The target is an archaeal Holliday junction resolvase family protein, and the binder is a 91-residue minibinder.
Target sequence: MSKNKNYKRGRELEYRIKKELTNAGFFGATRSAGSHGVFDVVAVAPLSYVLFVQAKRTKEKLNPETAYKEDLEKCRELAKVLPRETQLELWVWTDHKGWTDKLVIKQAGELYNKGVDAR
Starting binder sequence: MREILDEIIRALEERRPPYAEDFIELLKEFREQAERIEELEDREEFRSYAFGIYVLIRIIEAILGDPELAERLRRKMEKVEEKMERRLRRR

Folding the sequences together gives this model.
């Protein structure tokens, strides 16, 4: 029961990402079937790059660098093996506020927040 | 295209390199779409999927350390593209 509820909530967030990317002109937004991976959605910017997105949801706005430290470390390790025609991002949905953070994980390990509340 | 994805999935399942599970799950979802993708009528959309497959092959080459497999898969994908370009030209 509880595991199925969390699974369905996670898939709704992936669906929101797919819709946003489709509206932005990406092709083939595809969600991963599993819930244990480093990314949840993959899409293709036409003839430009392949985008990988991990989705997170929180009830209150958090500092994403501390709240998702383990996930970000996994993303940094993945970024080391991804070719330059890729981009890896971690998106955080905050209840009642929407996408509050969209972190781009660079291959050198830097983070760039392109979200609304990046300051 | 299904055959290419099956080969990649099989290699990942047999060798279990880093991130194998992430890519196996993704590739199974793409595999379900292989026939739809090969029936696309929009050339730009098909070419974008093909680009994505070539990027995935580069990723798989890196995590498996197997350039011979990657080259064979690229050649198979080139044949898929040739078939699709012929089909789209006829329309």
């Amino acid at each position: 029961m509880s595991k199925n509820k969390n699974y369905k909530r996670g898939r709704e967030l992936e669906y929101r990402i797919k819709k946003e990317l489709t509206n932005a002109g990406f092709f083939g937004a595809t969600r991963s079937a599993g819930s244990h991976g480093v990314f949840d959605v993959v899409a293709v910017a036409p003839l430009s790059y392949v985008l990988f997105v991990q989705a997170k949801r929180t009830k209150e706005k958090l500092n994403p660098e501390t709240a998702y430290k383990e996930d970000l470390e996994k993303c940094r390790e993945l970024a080391k093996v991804l070719p330059r025609e890729t981009q890896l991002e971690l998106w955080v949905w905050t209840d009642h506020k929407g996408w509050t953070d969209k972190l781009v994980i660079k291959q050198a390990g830097e983070l760039y927040n392109k979200g609304v509340d990046a300051r | 295209m299904r055959e290419i994805l099956d080969e990649i999935i099989r290699a990942l399942e047999e060798r279990r390199p880093p991130y194998a599970e992430d890519f196996i799950e993704l590739l199974k979802e793409f595999r379900e779409q292989a026939e739809r993708i090969e029936e696309l009528e929009d050339r730009e959309e098909f070419r974008s999927y093909a680009f994505g497959i070539y990027v995935l092959i580069r990723i798989i080459e890196a995590i498996l350390g197997d350039p011979e497999l990657a080259e064979r898969l690229r050649r198979k994908m080139e044949k898929v593209e040739e078939k699709m370009e012929r089909r789209l030209r006829r329309r």
Every structure and every outcome described here is computed by a structure prediction model; no assay has measured any of it.

Q: The first candidate starts from the sequence above, the parent sequence, and puts asparagine in place of Glu29 and arginine in place of Tyr54. Glu29, on the binder's second helix, lies against the target's Thr30 and Ala33. Tyr54, on the third helix, has no steady contact. What happens?
A: The pair is predicted to boost binding, and both substitutions enter the parent sequence. Asn29 now hydrogen-bonds to the backbone of the target's Arg31, which may be what helps. Arg54 still touches nothing steadily, so its share is unknown.

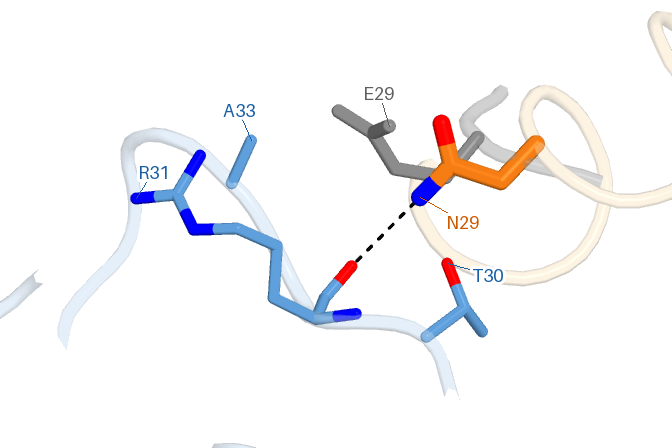
Asparagine (orange) in place of Glu29 (gray), with the target's Thr30, Arg31 and Ala33 in blue. Only one of the repeated predictions is pictured each time, with dashes for its possible hydrogen bonds; only those that persist from model to model count as bonds in the text.

Q: Next come phenylalanine in place of Tyr19 and phenylalanine in place of Leu56. Tyr19, in a loop, touches the target's Val38, Leu78 and Val81 and hydrogen-bonds to the backbone of Leu78. Leu56, on the third helix, has no steady contact. Does losing a hydroxyl matter?
A: Predicted binding is about level, so the parent sequence stays as it is, as it does whenever a candidate fails to improve on it. Phe19 gives up the hydrogen bond but keeps its greasy contacts and adds the target's Glu77, while Phe56 reaches Phe52. These gains may offset the loss.

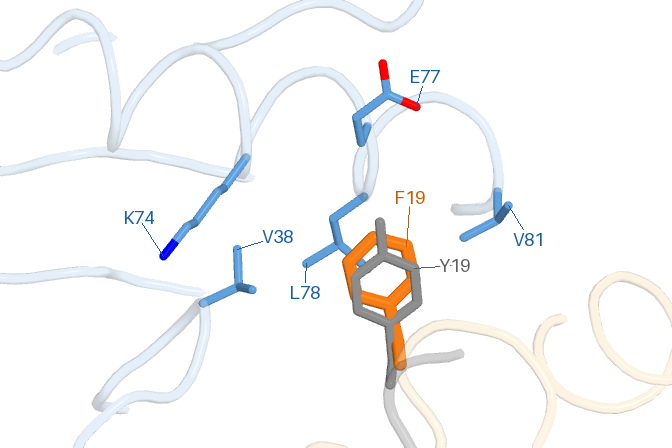
Phenylalanine in place of Tyr19, with the target's Val38, Lys74, Glu77, Leu78 and Val81.

Q: This candidate has three substitutions on the third helix: methionine in place of Glu44, lysine in place of Tyr49 and valine in place of Phe51. Glu44 only grazes the target. Tyr49 touches Phe27 and Gly28 and hydrogen-bonds to the backbone of Gly28. Phe51 lies against Ser48, Tyr49 and Glu85. What follows?
A: It is a far poorer predicted binder. Met44 has no steady contact, Lys49 keeps only Phe27, and Val51 merely grazes Leu47. Valine is probably too small to replace the broad aromatic ring at 51, though the three changes cannot be separated.

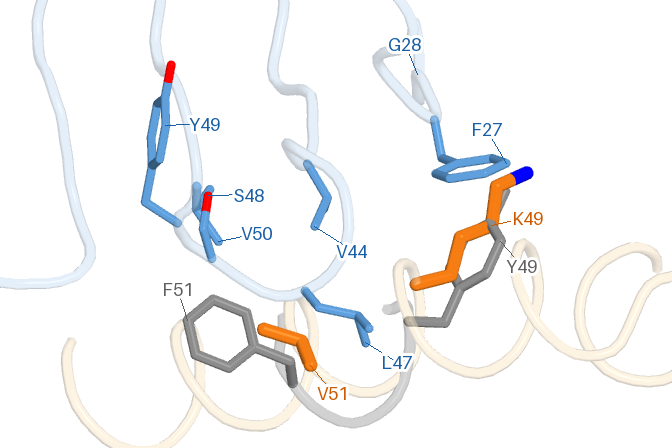
Valine in place of Phe51 and lysine in place of Tyr49, with the target's Phe27, Gly28, Val44, Leu47, Ser48, Tyr49 and Val50.

Q: Consider tryptophan in place of Tyr19 and asparagine in place of Gly52. Tyr19 has the contacts described earlier, with Val38, Leu78 and Val81. Gly52, on the third helix, sits close to the target's Val44 and Val50 without much contact. Is a bigger ring useful?
A: The candidate is predicted to diminish binding by a large margin. Trp19 touches Glu77, Leu78 and Val81 but loses Val38 and the hydrogen bond, and Asn52 now presses on Val44. Phenylalanine at 19 also lacks that hydrogen bond and holds level, so added bulk, at 19 or 52, is the likelier problem.

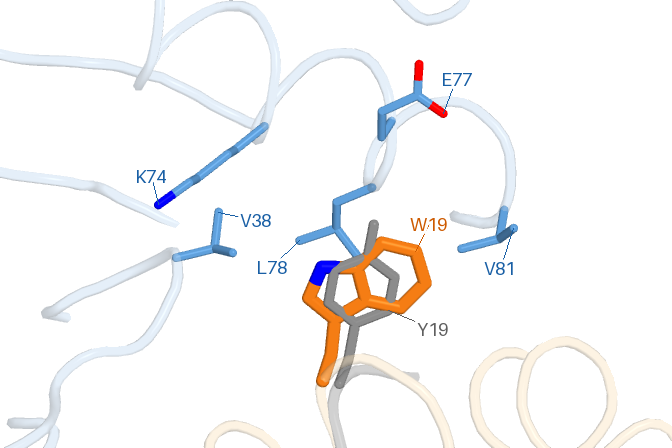
Tryptophan in place of Tyr19, with the target's Val38, Lys74, Glu77, Leu78 and Val81.

Q: Now glutamine replaces Phe23, tyrosine replaces Phe30 and aspartate replaces Ser48. Phe23, on the second helix, lies against the target's Phe39 and Phe52. Phe30, on the same helix, has no steady contact. Ser48, on the third, touches Phe27 and hydrogen-bonds to the backbone of Leu47. How does the candidate fare?
A: Much worse, by prediction. The model cannot place this binder reliably, so there are no new contacts to interpret. Swapping an aromatic ring for a polar chain between two target phenylalanines is a plausible cause, but the other two changes may contribute.

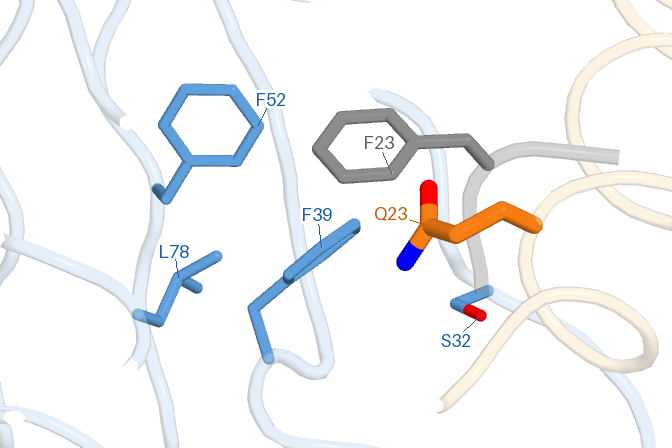
Glutamine in place of Phe23, laid onto the earlier design's pose, with the target's Ser32, Phe39, Phe52 and Leu78.

Q: Glutamine in place of Phe23 appears here with different partners: lysine in place of Glu25 and proline in place of Ala62. Phe23 still rests on Phe39 and Phe52. Glu25, on the second helix, grazes Ser32, Ala33 and Gly34, and Ala62, on the third, grazes Val81. What does the new company do?
A: This too is a far poorer predicted binder, with no dependable placement. The lost ring at 23 remains a suspect. Proline is another, since it tends to disrupt helices.

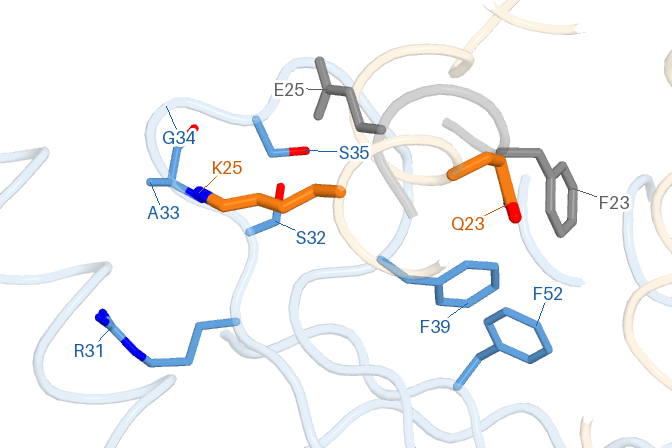
Lysine in place of Glu25 and glutamine in place of Phe23, with the target's Arg31, Ser32, Ala33, Gly34, Ser35, Phe39 and Phe52.

Q: Take phenylalanine in place of Asn29, alanine in place of Val55 and glutamate in place of Ile59. Asn29 hydrogen-bonds to the backbone of Arg31. On the third helix, Val55 touches the target's Val50, and Ile59 covers Phe52, Leu82 and Pro83. Can a charge sit at 59?
A: The trio is predicted to diminish binding. Phe29 touches Thr30 and Val42, Ala55 shifts to Pro83 and Glu85, and Glu59 keeps Leu82 and Pro83 but loses Phe52. A charged chain is likely a poor match for so greasy a patch, though Phe29 also costs a hydrogen bond.

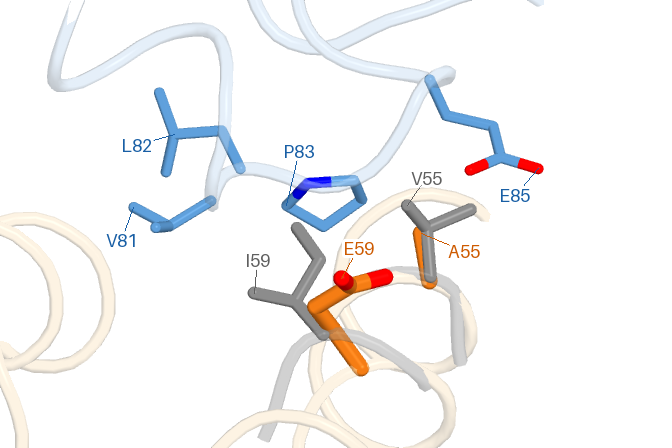
Glutamate in place of Ile59 and alanine in place of Val55, the old binder laid onto the new pose, with the target's Val81, Leu82, Pro83 and Glu85.

Q: Three third-helix residues shrink together: serine in place of Val55, glycine in place of Ile59 and valine in place of Ile63. Val55 touches Val50, Ile59 covers Phe52, Leu82 and Pro83, and Ile63 rests on Val81. How much does size count?
A: The result is a far poorer predicted binder, and the whole binder shifts on the target. Ser55 grazes Pro83 and Glu85, Gly59 grazes Pro83, and Val63 grazes Val81. The likely reason is that smaller side chains leave the target's greasy surface poorly covered.

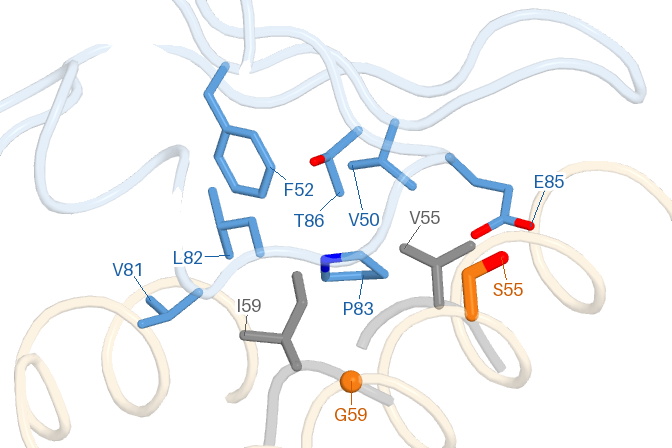
Glycine in place of Ile59 and serine in place of Val55, with the target's Val50, Phe52, Val81, Leu82, Pro83, Glu85 and Thr86.

Q: Methionine goes in place of Tyr19 and serine in place of Ile59. Tyr19 touches Val38, Leu78 and Val81 and hydrogen-bonds to Leu78's backbone; Ile59 covers Phe52, Leu82 and Pro83. Will a flexible greasy chain do in the loop?
A: Predicted binding falls. Met19 touches Phe39 and Leu78, while Ser59 retains only Pro83. Small, polar serine probably covers less of the greasy patch than isoleucine, but methionine's part cannot be told apart.

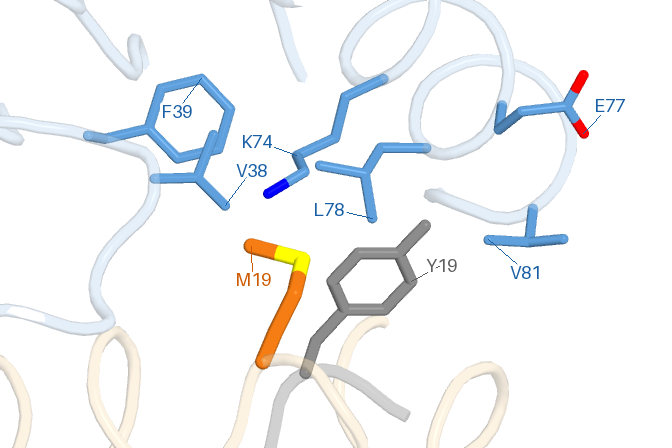
Methionine in place of Tyr19, with the target's Val38, Phe39, Lys74, Glu77, Leu78 and Val81.

Q: Here isoleucine takes the place of Phe23 and tryptophan the place of Ala62. Phe23 rests on Phe39 and Phe52, and Ala62 grazes Val81. Is greasiness at 23 enough without a ring?
A: By prediction, the candidate binds far less well. Ile23 has no steady contact at all, although Trp62 now touches Val81. Isoleucine is greasy but smaller than phenylalanine, which suggests that 23 needs the ring's reach.

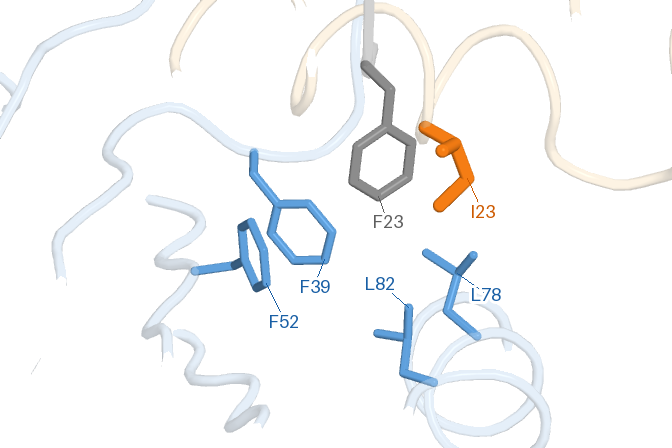
Isoleucine in place of Phe23, with the target's Phe39, Phe52, Leu78 and Leu82.

Q: The next substitutions are aspartate in place of Glu45 and leucine in place of Ser48, both on the third helix. Glu45 lies against Phe27. Ser48 also touches Phe27 and hydrogen-bonds to the backbone of Leu47. Does a greasy chain at 48 pay?
A: There is essentially no change in predicted binding. Leu48 touches Phe27, Val44 and Pro46, but its hydrogen bond is gone and Asp45 loses Phe27. Gains and losses may simply cancel.

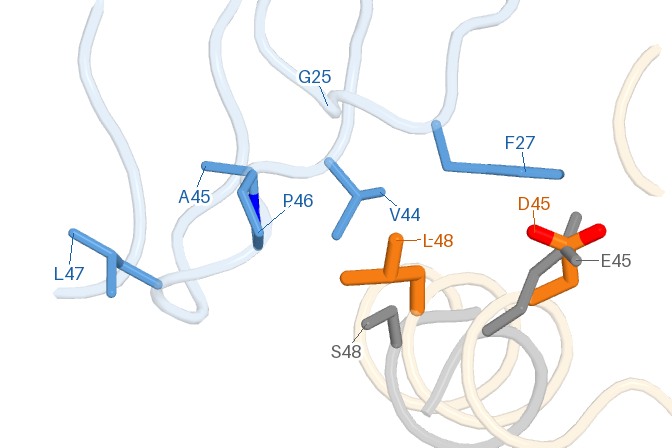
Leucine in place of Ser48 and aspartate in place of Glu45, with the target's Gly25, Phe27, Val44, Ala45, Pro46 and Leu47.

Q: Phenylalanine replaces Leu26, leucine replaces Glu45 and isoleucine replaces Gly52. Leu26, on the second helix, touches Val42; Glu45 touches Phe27; Gly52 sits close to Val44 and Val50. Do three greasier residues help?
A: They make a far poorer predicted binder. Phe26 touches Thr30 and Val42, and Ile52 touches Phe27 and Val44, while Leu45 has no steady contact. The contacts alone do not explain so large a drop; crowding at 52 is one possibility.

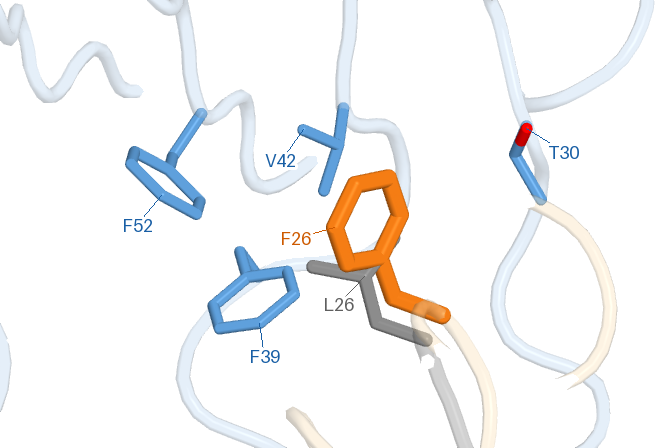
Phenylalanine in place of Leu26, with the target's Thr30, Phe39, Val42 and Phe52.

Q: Phenylalanine in place of Tyr19 returns, now with threonine in place of Ser48 and phenylalanine in place of Tyr49. Tyr19 and Tyr49 each hydrogen-bond to the target's backbone, at Leu78 and Gly28, as Ser48 does at Leu47. Can all three bonds be spared?
A: This set is predicted to boost binding, and all three substitutions join the parent sequence. Phe19 touches Val38, Glu77 and Leu78, Thr48 touches Phe27, Val44 and Pro46, and Phe49 has no steady contact. Threonine's extra methyl group may help against that greasy strip, but no single change can claim the gain.

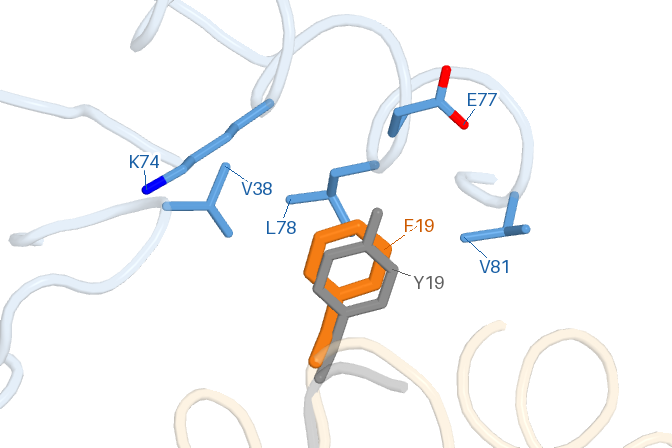
Phenylalanine in place of Tyr19, with the target's Val38, Lys74, Glu77, Leu78 and Val81.

Q: From the updated parent sequence, phenylalanine replaces Asp22, leucine replaces Arg58 and threonine replaces Ile63. Asp22, on the second helix, touches Gly37 and Phe39 and hydrogen-bonds to the backbone of Val38. Arg58 lies on Pro83 and forms a salt bridge with Glu85. Ile63 touches Val81. Can grease replace polar bonds?
A: The candidate is predicted to diminish binding severely. Phe22 reaches Phe39, Phe52 and Leu78, and Leu58 keeps Pro83, but the hydrogen bond and salt bridge are both gone. Their loss is the likely cost, with Thr63 only grazing Val81.

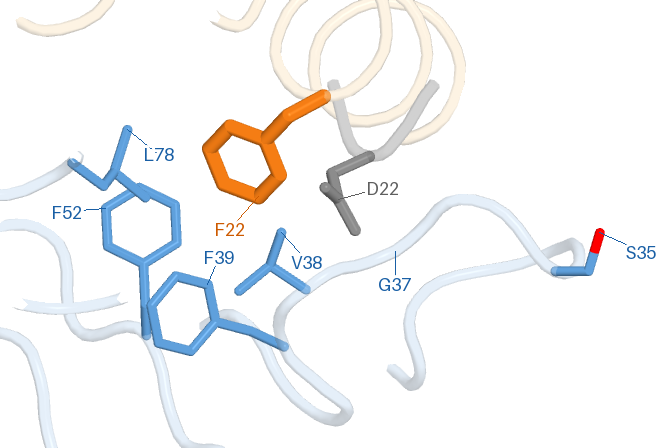
Phenylalanine in place of Asp22, with the target's Ser35, Gly37, Val38, Phe39, Phe52 and Leu78.

Q: What if 22 stays polar? Glutamine replaces Asp22, methionine replaces Glu25 and isoleucine replaces Phe51. Asp22 has the contacts just described, Glu25 hydrogen-bonds to Ser32, and Phe51 lies against Leu47, Ser48, Tyr49 and Glu85.
A: Predicted binding again drops sharply. Gln22 hydrogen-bonds to Ser35 and to the backbone of Phe39, but not to Val38. Met25 grazes Ala33, and Ile51 touches only Val44 and Ser48. Isoleucine's smaller surface may account for part of the loss.

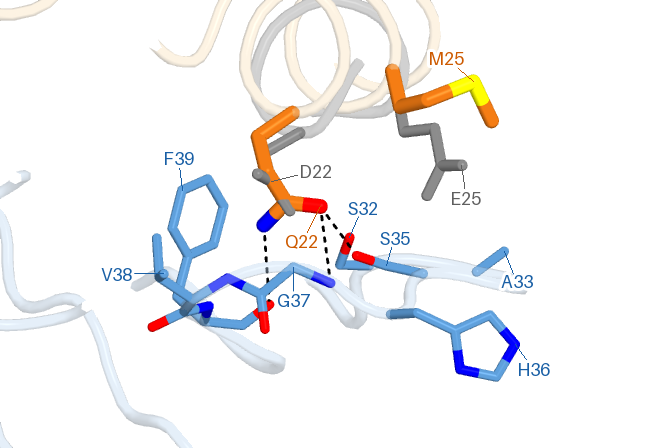
Glutamine in place of Asp22 and methionine in place of Glu25, with the target's Ser32, Ala33, Ser35, His36, Gly37, Val38 and Phe39.

Q: Phenylalanine in place of Asp22 is tried beside threonine in place of Asn29 and phenylalanine in place of Gly52. Asp22 bonds to Val38's backbone, Asn29 touches Thr30, and Gly52 sits close to Val44 and Val50. Do two new rings pay their way?
A: No: this is a far poorer predicted binder. Phe22 touches Gly37, Phe39 and Phe52, and Phe52 of the binder touches the target's Val42, Val44 and Val50, yet Thr29 only grazes its neighbors. New greasy contact evidently does not make up for what is lost, perhaps including the bond to Val38.

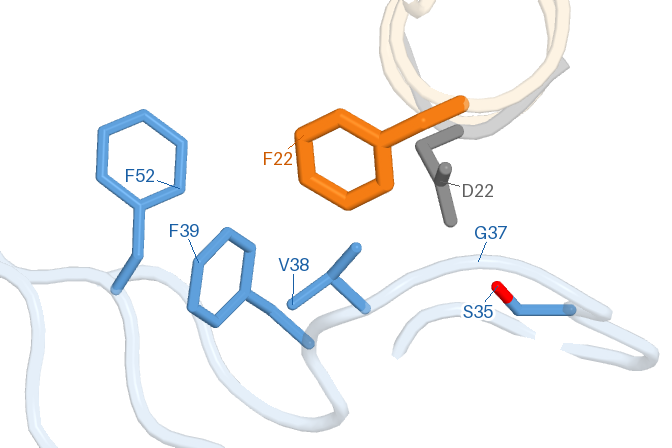
Phenylalanine in place of Asp22, with the target's Ser35, Gly37, Val38, Phe39 and Phe52.

Q: Leucine now replaces Asp22, with tyrosine in place of Arg47 and tyrosine in place of Arg58. Asp22 and Arg58 make the hydrogen bond and salt bridge already described, and Arg47, on the third helix, grazes Leu47. Can the interface manage without them?
A: Predicted binding is far weaker, and the model finds no trustworthy placement, so new contacts cannot be read. Neither leucine nor tyrosine carries the charge needed for the salt bridge to Glu85, a likely part of the loss.

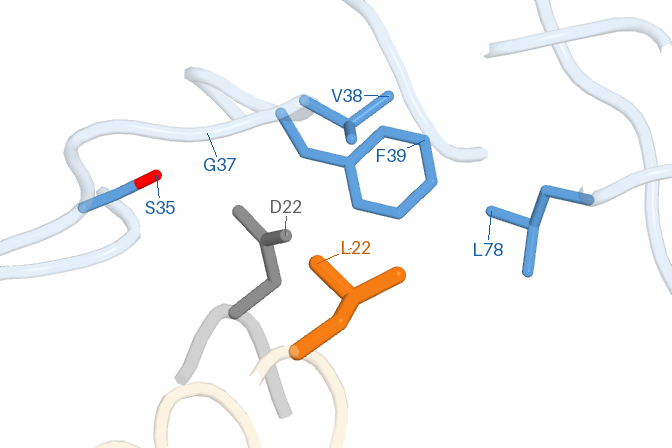
Leucine in place of Asp22, with the target's Ser35, Gly37, Val38, Phe39 and Leu78.

Q: Leucine goes in place of Phe23, arginine in place of Gln33 and tyrosine in place of Phe51. Phe23 touches Phe39, Phe52 and Leu78. Gln33, on the second helix, grazes Gly28 and Thr30. Phe51 lies against Leu47, Ser48, Tyr49 and Glu85. Are these close relatives good enough?
A: The candidate is a far poorer predicted binder. Leu23 keeps only Phe52, Arg33 touches Phe27, and Tyr51 holds Leu47 and Ser48, with a hydrogen bond to Ser48's backbone. Leucine's smaller size at 23 is a likely contributor.

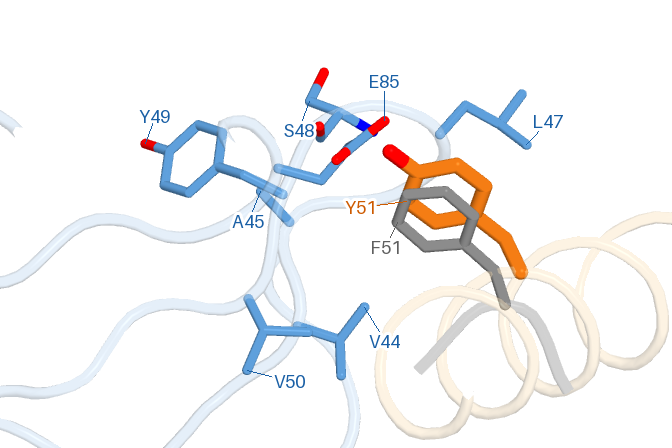
Tyrosine in place of Phe51, with the target's Val44, Ala45, Leu47, Ser48, Tyr49, Val50 and Glu85.

Q: Tryptophan replaces Phe30, asparagine replaces Thr48 and asparagine replaces Phe49. Phe30 grazes Thr30 and Val42's neighbor Val44, Thr48 touches Phe27, Val44 and Pro46, and Phe49 has no steady contact. What does more polarity on the third helix do?
A: It is a better predicted binder, and all three substitutions are carried forward. Asn48 touches Phe27, Pro46 and Leu47 and hydrogen-bonds to Leu47's backbone, a plausible source of the gain. Trp30 only grazes the target, and Asn49 has no steady contact.

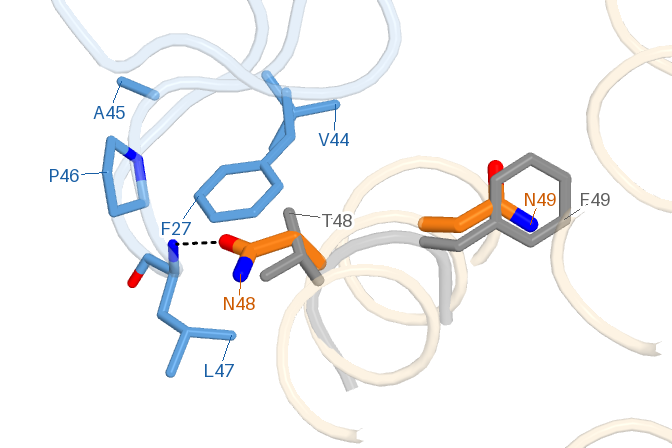
Asparagine in place of Thr48 and asparagine in place of Phe49, with the target's Phe27, Val44, Ala45, Pro46 and Leu47.

That candidate is the best design overall, predicted to bind far better than the starting one. It carries Phe19, Asn29, Trp30, Asn48, Asn49 and Arg54.
Final binder sequence: MREILDEIIRALEERRPPFAEDFIELLKNWREQAERIEELEDREEFRNNAFGIRVLIRIIEAILGDPELAERLRRKMEKVEEKMERRLRRR

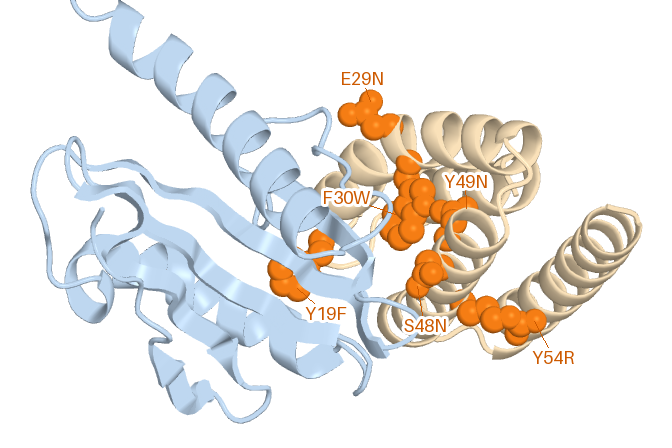
The whole final complex, target in pale blue and binder in pale orange, with the side chains that differ from the start as orange spheres.

What does this target want from a binder? The predictions favor a greasy core with polar bonds around it. Phe23 and Phe51 call for large aromatic side chains: smaller or polar replacements at 23, and valine, isoleucine or even tyrosine at 51, all appear in far poorer candidates. Ile59 should stay large and greasy, and Val55 and Ile63 are best left alone. In the loop, 19 accepts tyrosine or phenylalanine, while tryptophan and methionine appear only in losing sets.

Around that core, keep Asp22 for the target's Val38 backbone and Arg58 for Glu85. Asparagine suits 29, and at 48 a modest polar side chain such as asparagine looks best, with aspartate a risk. Avoid adding bulk at Gly52, where every larger residue tried comes with a steep predicted loss. Because substitutions always came in groups, these are leanings drawn from predictions, not isolated effects.